# An antibody Fv against a ParB/Sulfiredoxin domain-containing protein

The binder covers a patch of this bacterial protein where the N-terminal strands, and the loop between them, lie beside the end of the C-terminal helix. The patch offers strand backbone, an isoleucine in the loop, and a mix of glutamates and lysines. All structures here are predictions, and every effect on binding is a computed judgment of the modelled interface, not a measurement.

Target: MEQKYQIGTISGKIIWDVEKIQKDISQYVIKEYNTFQLLEENPFYGNEQYAMSTDISIPLIVVELKKGKEKLIDGNHRLFKANKSGHKTIAAHYLSEEEHKKYIVEYDEKLYEKIVEEF

Starting Fv: VH: QVQLVQSGPEVKKPGASVKVSCKASGYTFTRSTISWVRQAPGQGLEWLGWIIVVTGSTNYAQKFQGRVTMTTDTSTSTASMELRSLRSDDTAVYYCARIEVNDGQTSDYELGFWLDPWGQGTLVTVSS VL: DIQMTQSPVSLSASVGDRVTITCRASQSVGSLLNWYQQKPGRAPKLLIYYASDLATGGPSRFSGRGSETEFSLTISSLQPEDFATYYCQQTLNLRFTFGQGTKLEIK

The predicted pose of the binder on its target:
Amino acid sequence: MEQKYQIGTISGKIIWDVEKIQKDISQYVIKEYNTFQLLEENPFYGNEQYAMSTDISIPLIVVELKKGKEKLIDGNHRLFKANKSGHKTIAAHYLSEEEHKKYIVEYDEKLYEKIVEEF
Amino acid sequence: QVQLVQSGPEVKKPGASVKVSCKASGYTFTRSTISWVRQAPGQGLEWLGWIIVVTGSTNYAQKFQGRVTMTTDTSTSTASMELRSLRSDDTAVYYCARIEVNDGQTSDYELGFWLDPWGQGTLVTVSS
Amino acid sequence: DIQMTQSPVSLSASVGDRVTITCRASQSVGSLLNWYQQKPGRAPKLLIYYASDLATGGPSRFSGRGSETEFSLTISSLQPEDFATYYCQQTLNLRFTFGQGTKLEIK
């Protein structure tokens, strides 16, 4: 699975190499998230029929952009299915601010801080 | 529900200034960039500029450089636009709108930006 | 700044017609082009972003095409509620400009 995820602001973009995170995934703790709340913070815009075919037992990936600010960067389809299927909670691997930065393509500390502040 | 609610209509004389405000709700105001757009009666849309809420950094359309000032007040979740040295051709409806940016599973595309939602608009009339 | 030119400036069409509105940029903008619908007395509403992506909740009869300097908005089967003015907007270099608008009248 060759996958990257991006977010952006007026100042630029942050791109994660999700494939590399997945190769290391066993290193990162799993947390339980409220399904409805996580979906509200990370709205779904994908193919609903495909989402219903996904395996929700596979944990999502959530990163800490900064203290108090988290972002879902993998598992949007699984999250949609879990919510539609009435699951109250869903599991995600959690990467702290320091942990996820090594997976950012062309990491720049000043740009990262600027984008995360604006995001 | 994300909303932008603007201040009421204004009537001004030429040479005066006007300040239009835009109050945000339903989302974290500091996570946004606010754009201002105006529309003269019977005319099209004209971009005035934008402001990054958290830093106060601005980008103004060249036509309005020197006449426009955009500010934010995070304690009240309010963006404001002031237009100085008003002329009769500044008569228009002034809109605030939030700049949205795409995110998702791919880095092969350029970042897209669009305006959503828009405030309801504020009529500013400039007449002698 | 980049000039955006729409055509036609206005048109009349019947319910059920296929309608196409065009937008030309004075220089390449890639796919950084949006379309807005504005009904009388209302704020504009996002319809198409990134040249071809339909906004959430938008009717499937609307489609956007194009890149670089030439773009179009098509309504496949015109409905009475599509009476509006349509604007294109480019966002290259974070400086936004709009086309002059196309007024669509339904007869």
């Amino acid at each position: 699975m060759e996958q990257k995820y991006q977010i952006g602001t007026i100042s630029g973009k942050i791109i994660w190499d999700v494939e590399k995170i997945q190769k290391d995934i066993s290193q990162y703790v799993i947390k339980e998230y409220n399904t409805f709340q996580l979906l509200e913070e990370n709205p779904f815009y994908g193919n609903e029929q495909y989402a219903m075919s996904t395996d929700i037992s596979i944990p999502l990936i959530v990163v800490e952009l900064k203290k108090g600010k988290e972002k879902l960067i993998d598992g949007n389809h699984r999250l949609f299915k879990a919510n539609k299927s009435g699951h109250k909670t869903i599991a995600a691997h959690y990467l702290s601010e320091e942990e996820h930065k090594k997976y950012i393509v062309e990491y720049d500390e000043k740009l990262y801080e600027k984008i995360v502040e604006e995001f | 529900q994300v909303q932008l609610v603007q201040s009421g209509p204004e009537v001004k004389k030429p040479g005066a200034s006007v300040k239009v405000s835009c109050k945000a709700s339903g989302y974290t105001f500091t996570r946004s960039t606010i754009s201002w757009v105006r529309q003269a009666p019977g005319q099209g849309l004209e971009w005035l500029g934008w402001i990054i809420v958290v830093t106060g950094s601005t980008n103004y359309a060249q036509k309005f450089q020197g006449r426009v000032t955009m500010t934010t007040d995070t304690s009240t979740s309010t963006a404001s636009m002031e237009l100085r040295s008003l002329r009769s051709d500044d008569t228009a409806v002034y809109y605030c709108a939030r700049i949205e940016v795409n995110d998702g599973q791919t880095s092969d595309y350029e970042l897209g930006f669009w305006l959503d939602p828009w405030g309801q608009g504020t009529l500013v009339t400039v007449s002698s | 700044d980049i000039q955006m030119t729409q055509s036609p400036v206005s048109l009349s069409a019947s319910v059920g017609d296929r309608v196409t509105i065009t937008c030309r940029a004075s220089q390449s903008v890639g796919s950084l082009l949006n379309w807005y619908q504005q009904k009388p007395g209302r704020a504009p509403k996002l319809l198409i972003y990134y040249a071809s992506d339909l906004a959430t909740g938008g009717p499937s009869r609307f489609s956007g095409r194009g890149s670089e300097t030439e773009f179009s908005l098509t309504i496949s089967s015109l409905q009475p509620e599509d009476f509006a003015t349509y604007y294109c907007q480019q966002t290259l270099n974070l400086r936004f400009t709009f086309g002059q608008g196309t007024k669509l009248e339904i007869k």

Binder residues carry H: (heavy chain) or L: (light chain), and target residues have no prefix. Numbering is sequential along each chain. Each mutant is built on and compared with the reference, the best design so far.

At the start, H:W50, H:I52, H:I99, H:F113 and L:L94 gather around I10. CDR-H3 runs along the first strand, making backbone hydrogen bonds to K4 and Q6.

## 1. H:R31->Y

Predicted binding is sharply reduced. H:R31, in CDR-H1, rests against the terminal F119 and sits near the like-charged K69. Tyrosine would remove that repulsion, yet the mutant cannot be placed on the target with confidence, so its contacts are unknown. A rigid ring may fit this spot less well than a flexible chain.

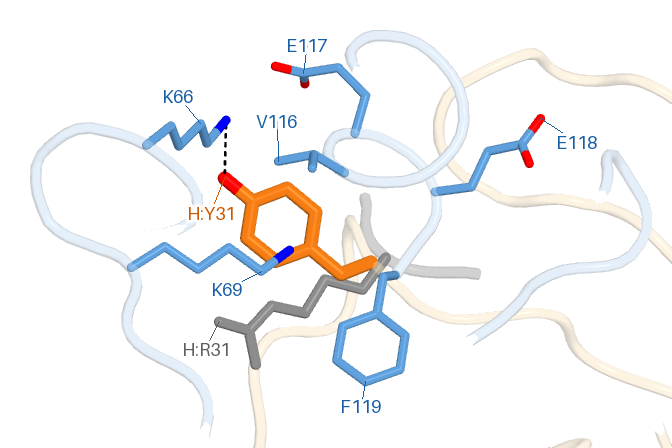
H:R31->Y near K69, E117, E118 and F119, with the old side chain gray, the new one orange and target residues blue. Only one of the repeated predictions is pictured each time, with dashes for its possible hydrogen bonds; a bond that most other predictions lack is treated as absent in the text.

## 2. H:T30->S + H:R31->K

Computed binding stays about level. Lysine behaves like arginine, lying against F119 and close to K69. Serine gives up the faint touch of H:T30 on E117 and E118. The pair appears tolerated, but the starting design remains the reference.

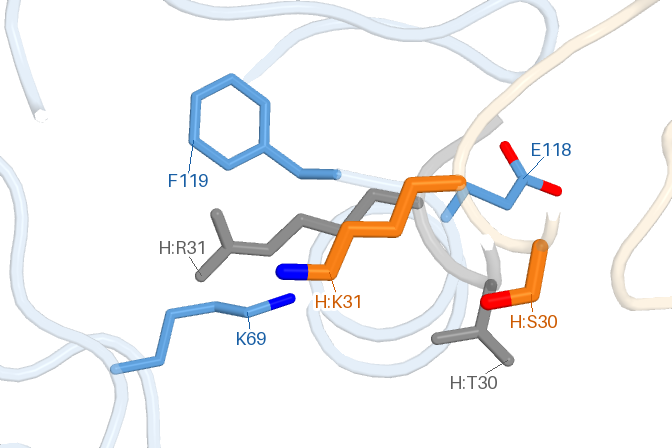
H:T30->S + H:R31->K, with K69, E118 and F119.

## 3. H:D103->N + H:Y109->G

The modelled interface improves. Both swaps are in CDR-H3. H:N103 gives up the aspartate's salt bridge with K71, stays against I7 and hydrogen bonds to the G8 backbone, a bond suited to an amide that can act as a donor. H:Y109 only grazed Q6 and K13, whereas H:G109 bonds to K13 through its backbone. The backbones of H:N102 and H:E110 also gain hydrogen bonds to Q6.

The loop seems to settle more closely along the strands, though the credit cannot be divided between the swaps. Both are carried forward.

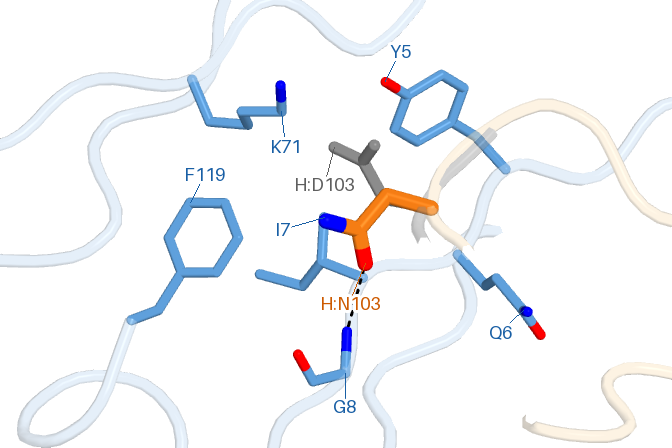
H:D103->N, with Q6, I7, G8 and K71 among the target residues shown.

## 4. H:T55->R + L:L32->N

Predicted affinity is higher. In CDR-H2, H:T55 scarcely reaches E117. The longer arginine forms salt bridges with E117 and E118 and lies against K114 and E118. Position L:32, in CDR-L1, has no stable target contact with either side chain. Charge pairing with the acidic helix end is the likely explanation, but neither swap is tested alone. Both enter the reference.

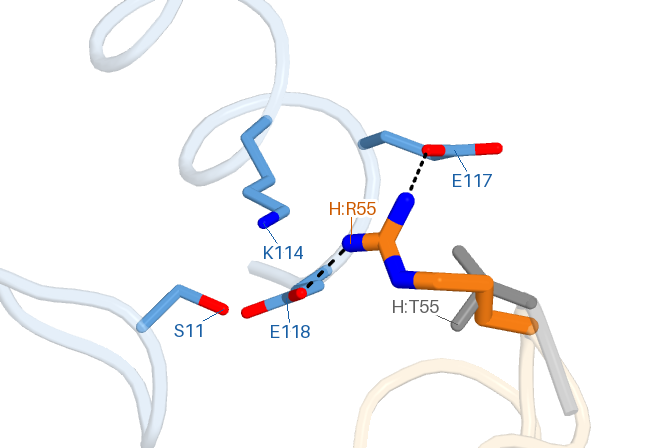
H:T55->R, with S11, K114, E117 and E118.

## 5. H:V54->P

Computed binding goes down. H:V54 touches both E117 and E118, while proline keeps only E118. Its neighbour H:R55 loses the E117 salt bridge and its packing against E118. Proline restricts the backbone and may shift this turn of CDR-H2 relative to the helix. Valine stays.

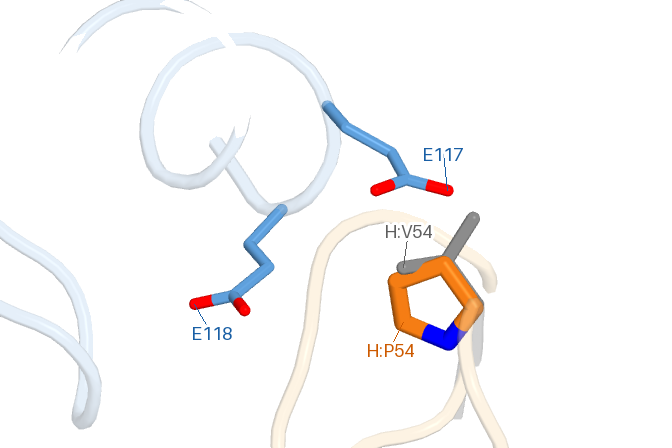
H:V54->P, with E117 and E118.

## 6. H:S32->I + H:L111->P

The modelled interface deteriorates severely, and no reliable pose emerges. In the reference, H:S32 only brushes E118, while H:L111 covers G8, G12 and K13. Proline could remove that cover and distort CDR-H3, or isoleucine could crowd CDR-H1. This mutant cannot separate the possibilities, and neither swap is kept.

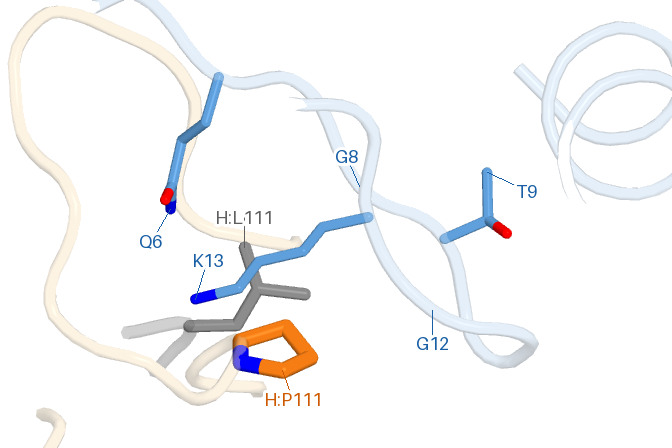
H:L111->P, with Q6, G8, T9, G12 and K13.

## 7. H:R31->K

Predicted binding is essentially unchanged. Lysine keeps the contact with F119 and this time is not close to K69, with no evident benefit. Together with mutant 2, this suggests that either long, flexible, basic side chain serves here. The reference retains arginine.

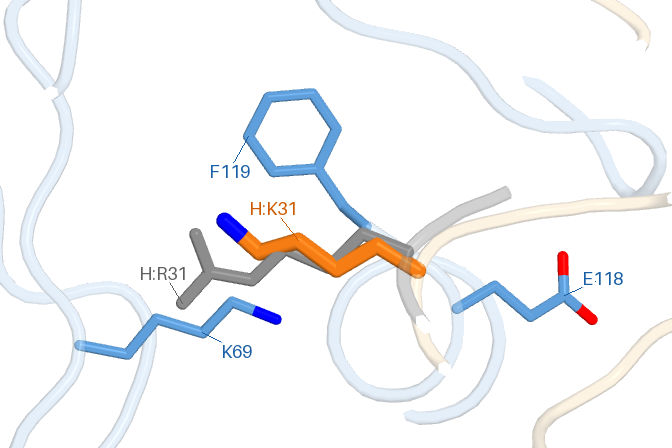
H:R31->K, with K69, E118 and F119.

## 8. H:R31->V + H:N103->R

This pair is expected to hurt binding. H:V31 touches E118 and F119 and removes the like charge near K69. H:R103 lies against I7 and F119, but loses the bond to the G8 backbone and puts a positive charge near K71. The H:N102 bond to Q6 and the H:F113 contact with I10 also disappear. A disturbed CDR-H3 is a plausible cause, although the valine may contribute. Both swaps are dropped.

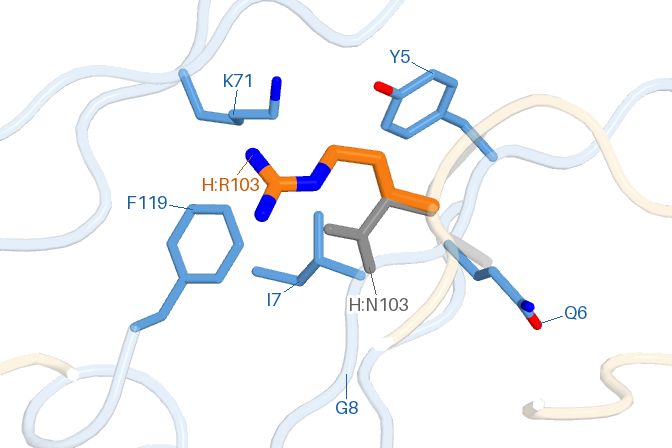
H:N103->R, with I7, G8, K71 and F119 among the target residues shown.

## 9. H:Q105->E

Predicted affinity holds about steady. Glutamine and glutamate alike only skim Q3, K4 and Y5, and the new charge forms no salt bridge with K4. H:V101 loses contact with T9 at no apparent cost. This CDR-H3 side chain seems peripheral, and glutamine remains.

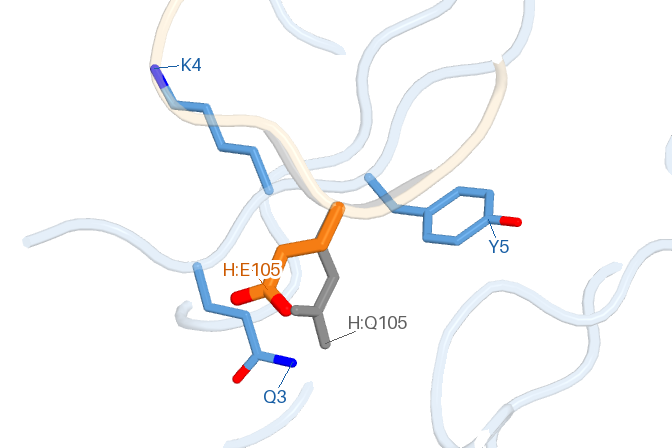
H:Q105->E, with Q3, K4 and Y5.

## 10. H:F113->D + L:L94->I

Computed binding drops steeply, leaving no trustworthy model of the complex. In the reference, H:F113 covers T9 and I10, and L:L94 meets I10 from CDR-L3. Putting a carboxylate in this hydrophobic cluster is the more obvious chemical problem, but the altered branching at L:94 is not tested separately. The pair is discarded.

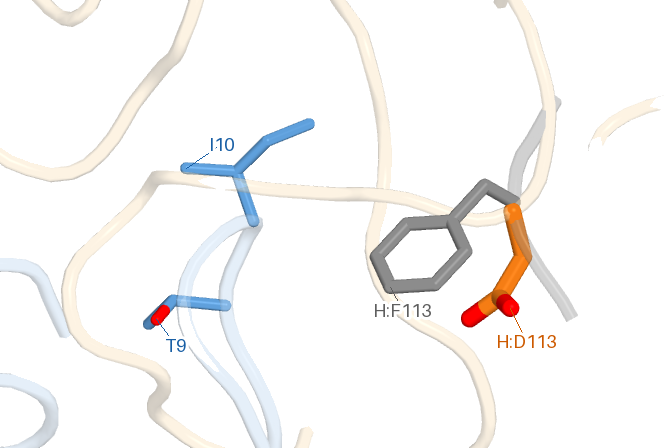
H:F113->D laid onto the earlier design's pose, with T9 and I10.

## 11. H:S32->H + H:N103->H

Predicted binding is reduced. H:H32 grazes E118 much as serine does. H:H103 keeps the hydrogen bond to G8 and packs against I7, G8 and F119, yet H:N102 loses its bond to Q6, as in mutant 8. Larger residues at H:103 may push the neighbouring backbone out of position, although both mutants also carry a CDR-H1 swap. The reference stands.

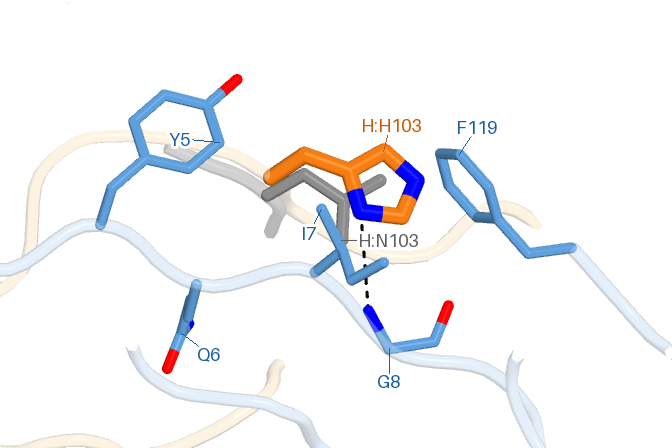
H:N103->H, with Y5, Q6, I7, G8 and F119.

## 12. H:W114->R

Computed binding goes up. Neither residue at this CDR-H3 position makes lasting contact with the target. Some packing is even lost, that of H:V101 with T9, H:N103 with I7 and H:L111 with G8. The contacts do not explain the gain, which may be an indirect effect on loop shape. This mutant becomes the reference.

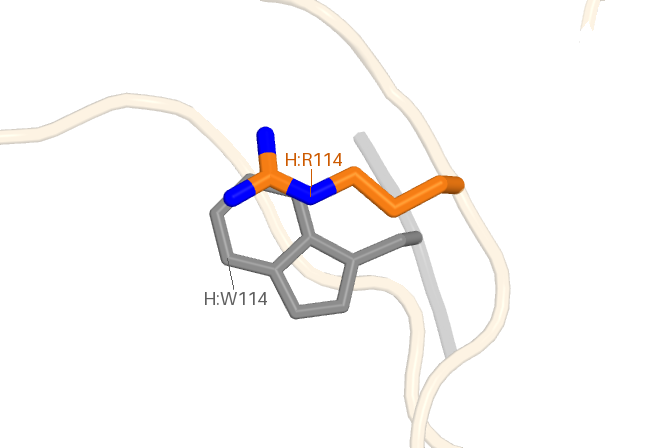
H:W114->R, with no target residue close enough to be drawn.

## 13. H:R55->S + H:G109->D

Predicted affinity is lower. Serine no longer holds the target, so the salt bridges with E117 and E118 are gone. H:D109 keeps the backbone bond to K13 and adds contact with I15, while H:T106 loses its packing on K4 and Q6. The result fits a useful role for H:R55, as mutant 4 suggests, but the aspartate could share the blame. Neither swap is retained.

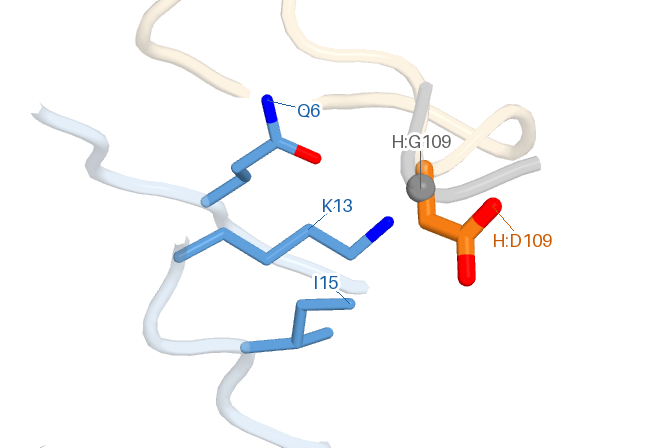
H:G109->D, with Q6, K13 and I15.

## 14. H:I52->V

The modelled interface is about as good as before. The smaller valine still reaches I10 and E118 from CDR-H2. H:R55 loses its salt bridge with E117, which suggests that this bridge is dispensable and may not by itself explain mutant 5. Isoleucine stays.

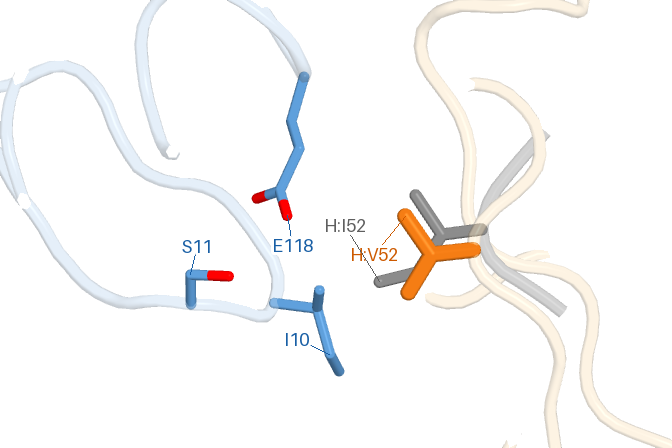
H:I52->V, with I10, S11 and E118.

## The resulting design

The best design overall is mutant 12, which carries H:T55->R + H:D103->N + H:Y109->G + H:W114->R + L:L32->N. Its predicted binding is far better than that of the starting Fv, and its interface is modelled with confidence.

Final Fv: VH: QVQLVQSGPEVKKPGASVKVSCKASGYTFTRSTISWVRQAPGQGLEWLGWIIVVRGSTNYAQKFQGRVTMTTDTSTSTASMELRSLRSDDTAVYYCARIEVNNGQTSDGELGFRLDPWGQGTLVTVSS VL: DIQMTQSPVSLSASVGDRVTITCRASQSVGSNLNWYQQKPGRAPKLLIYYASDLATGGPSRFSGRGSETEFSLTISSLQPEDFATYYCQQTLNLRFTFGQGTKLEIK

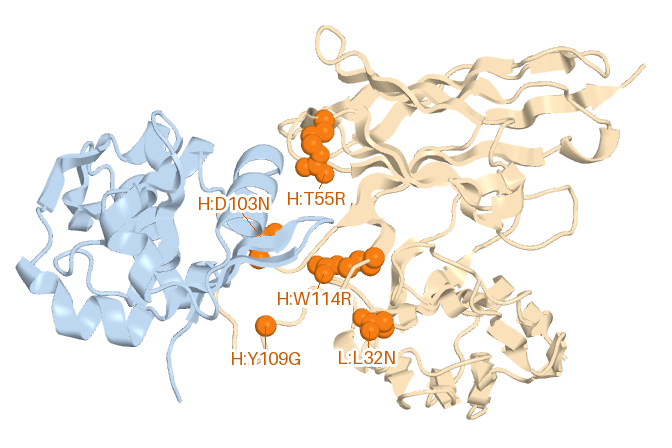
The whole final complex, with the target pale blue, the binder pale orange and side chains that differ from the start as orange spheres.

## What this target wants from a binder

The predictions favor a hydrophobic enclosure for I10, supplied by H:W50, H:I52, H:I99, H:F113 and L:L94, with valine also acceptable at H:52. Along the strands, they favor a CDR-H3 whose backbone bonds to K4, Q6 and K13, with H:L111 covering G12 and K13. A small amide at H:103, bonding to G8, and glycine at H:109 work well together in the models.

At the helix end, the predictions favor valine at H:54, arginine at H:55 facing E117 and E118, and arginine or lysine at H:31 against F119. Arginine at H:114 is also expected to help, without touching the target.

The models argue against tyrosine at H:31 and proline at H:54. With less certainty, because these swaps come in pairs, they also disfavor proline at H:111, aspartate at H:113, serine at H:55 and larger side chains at H:103.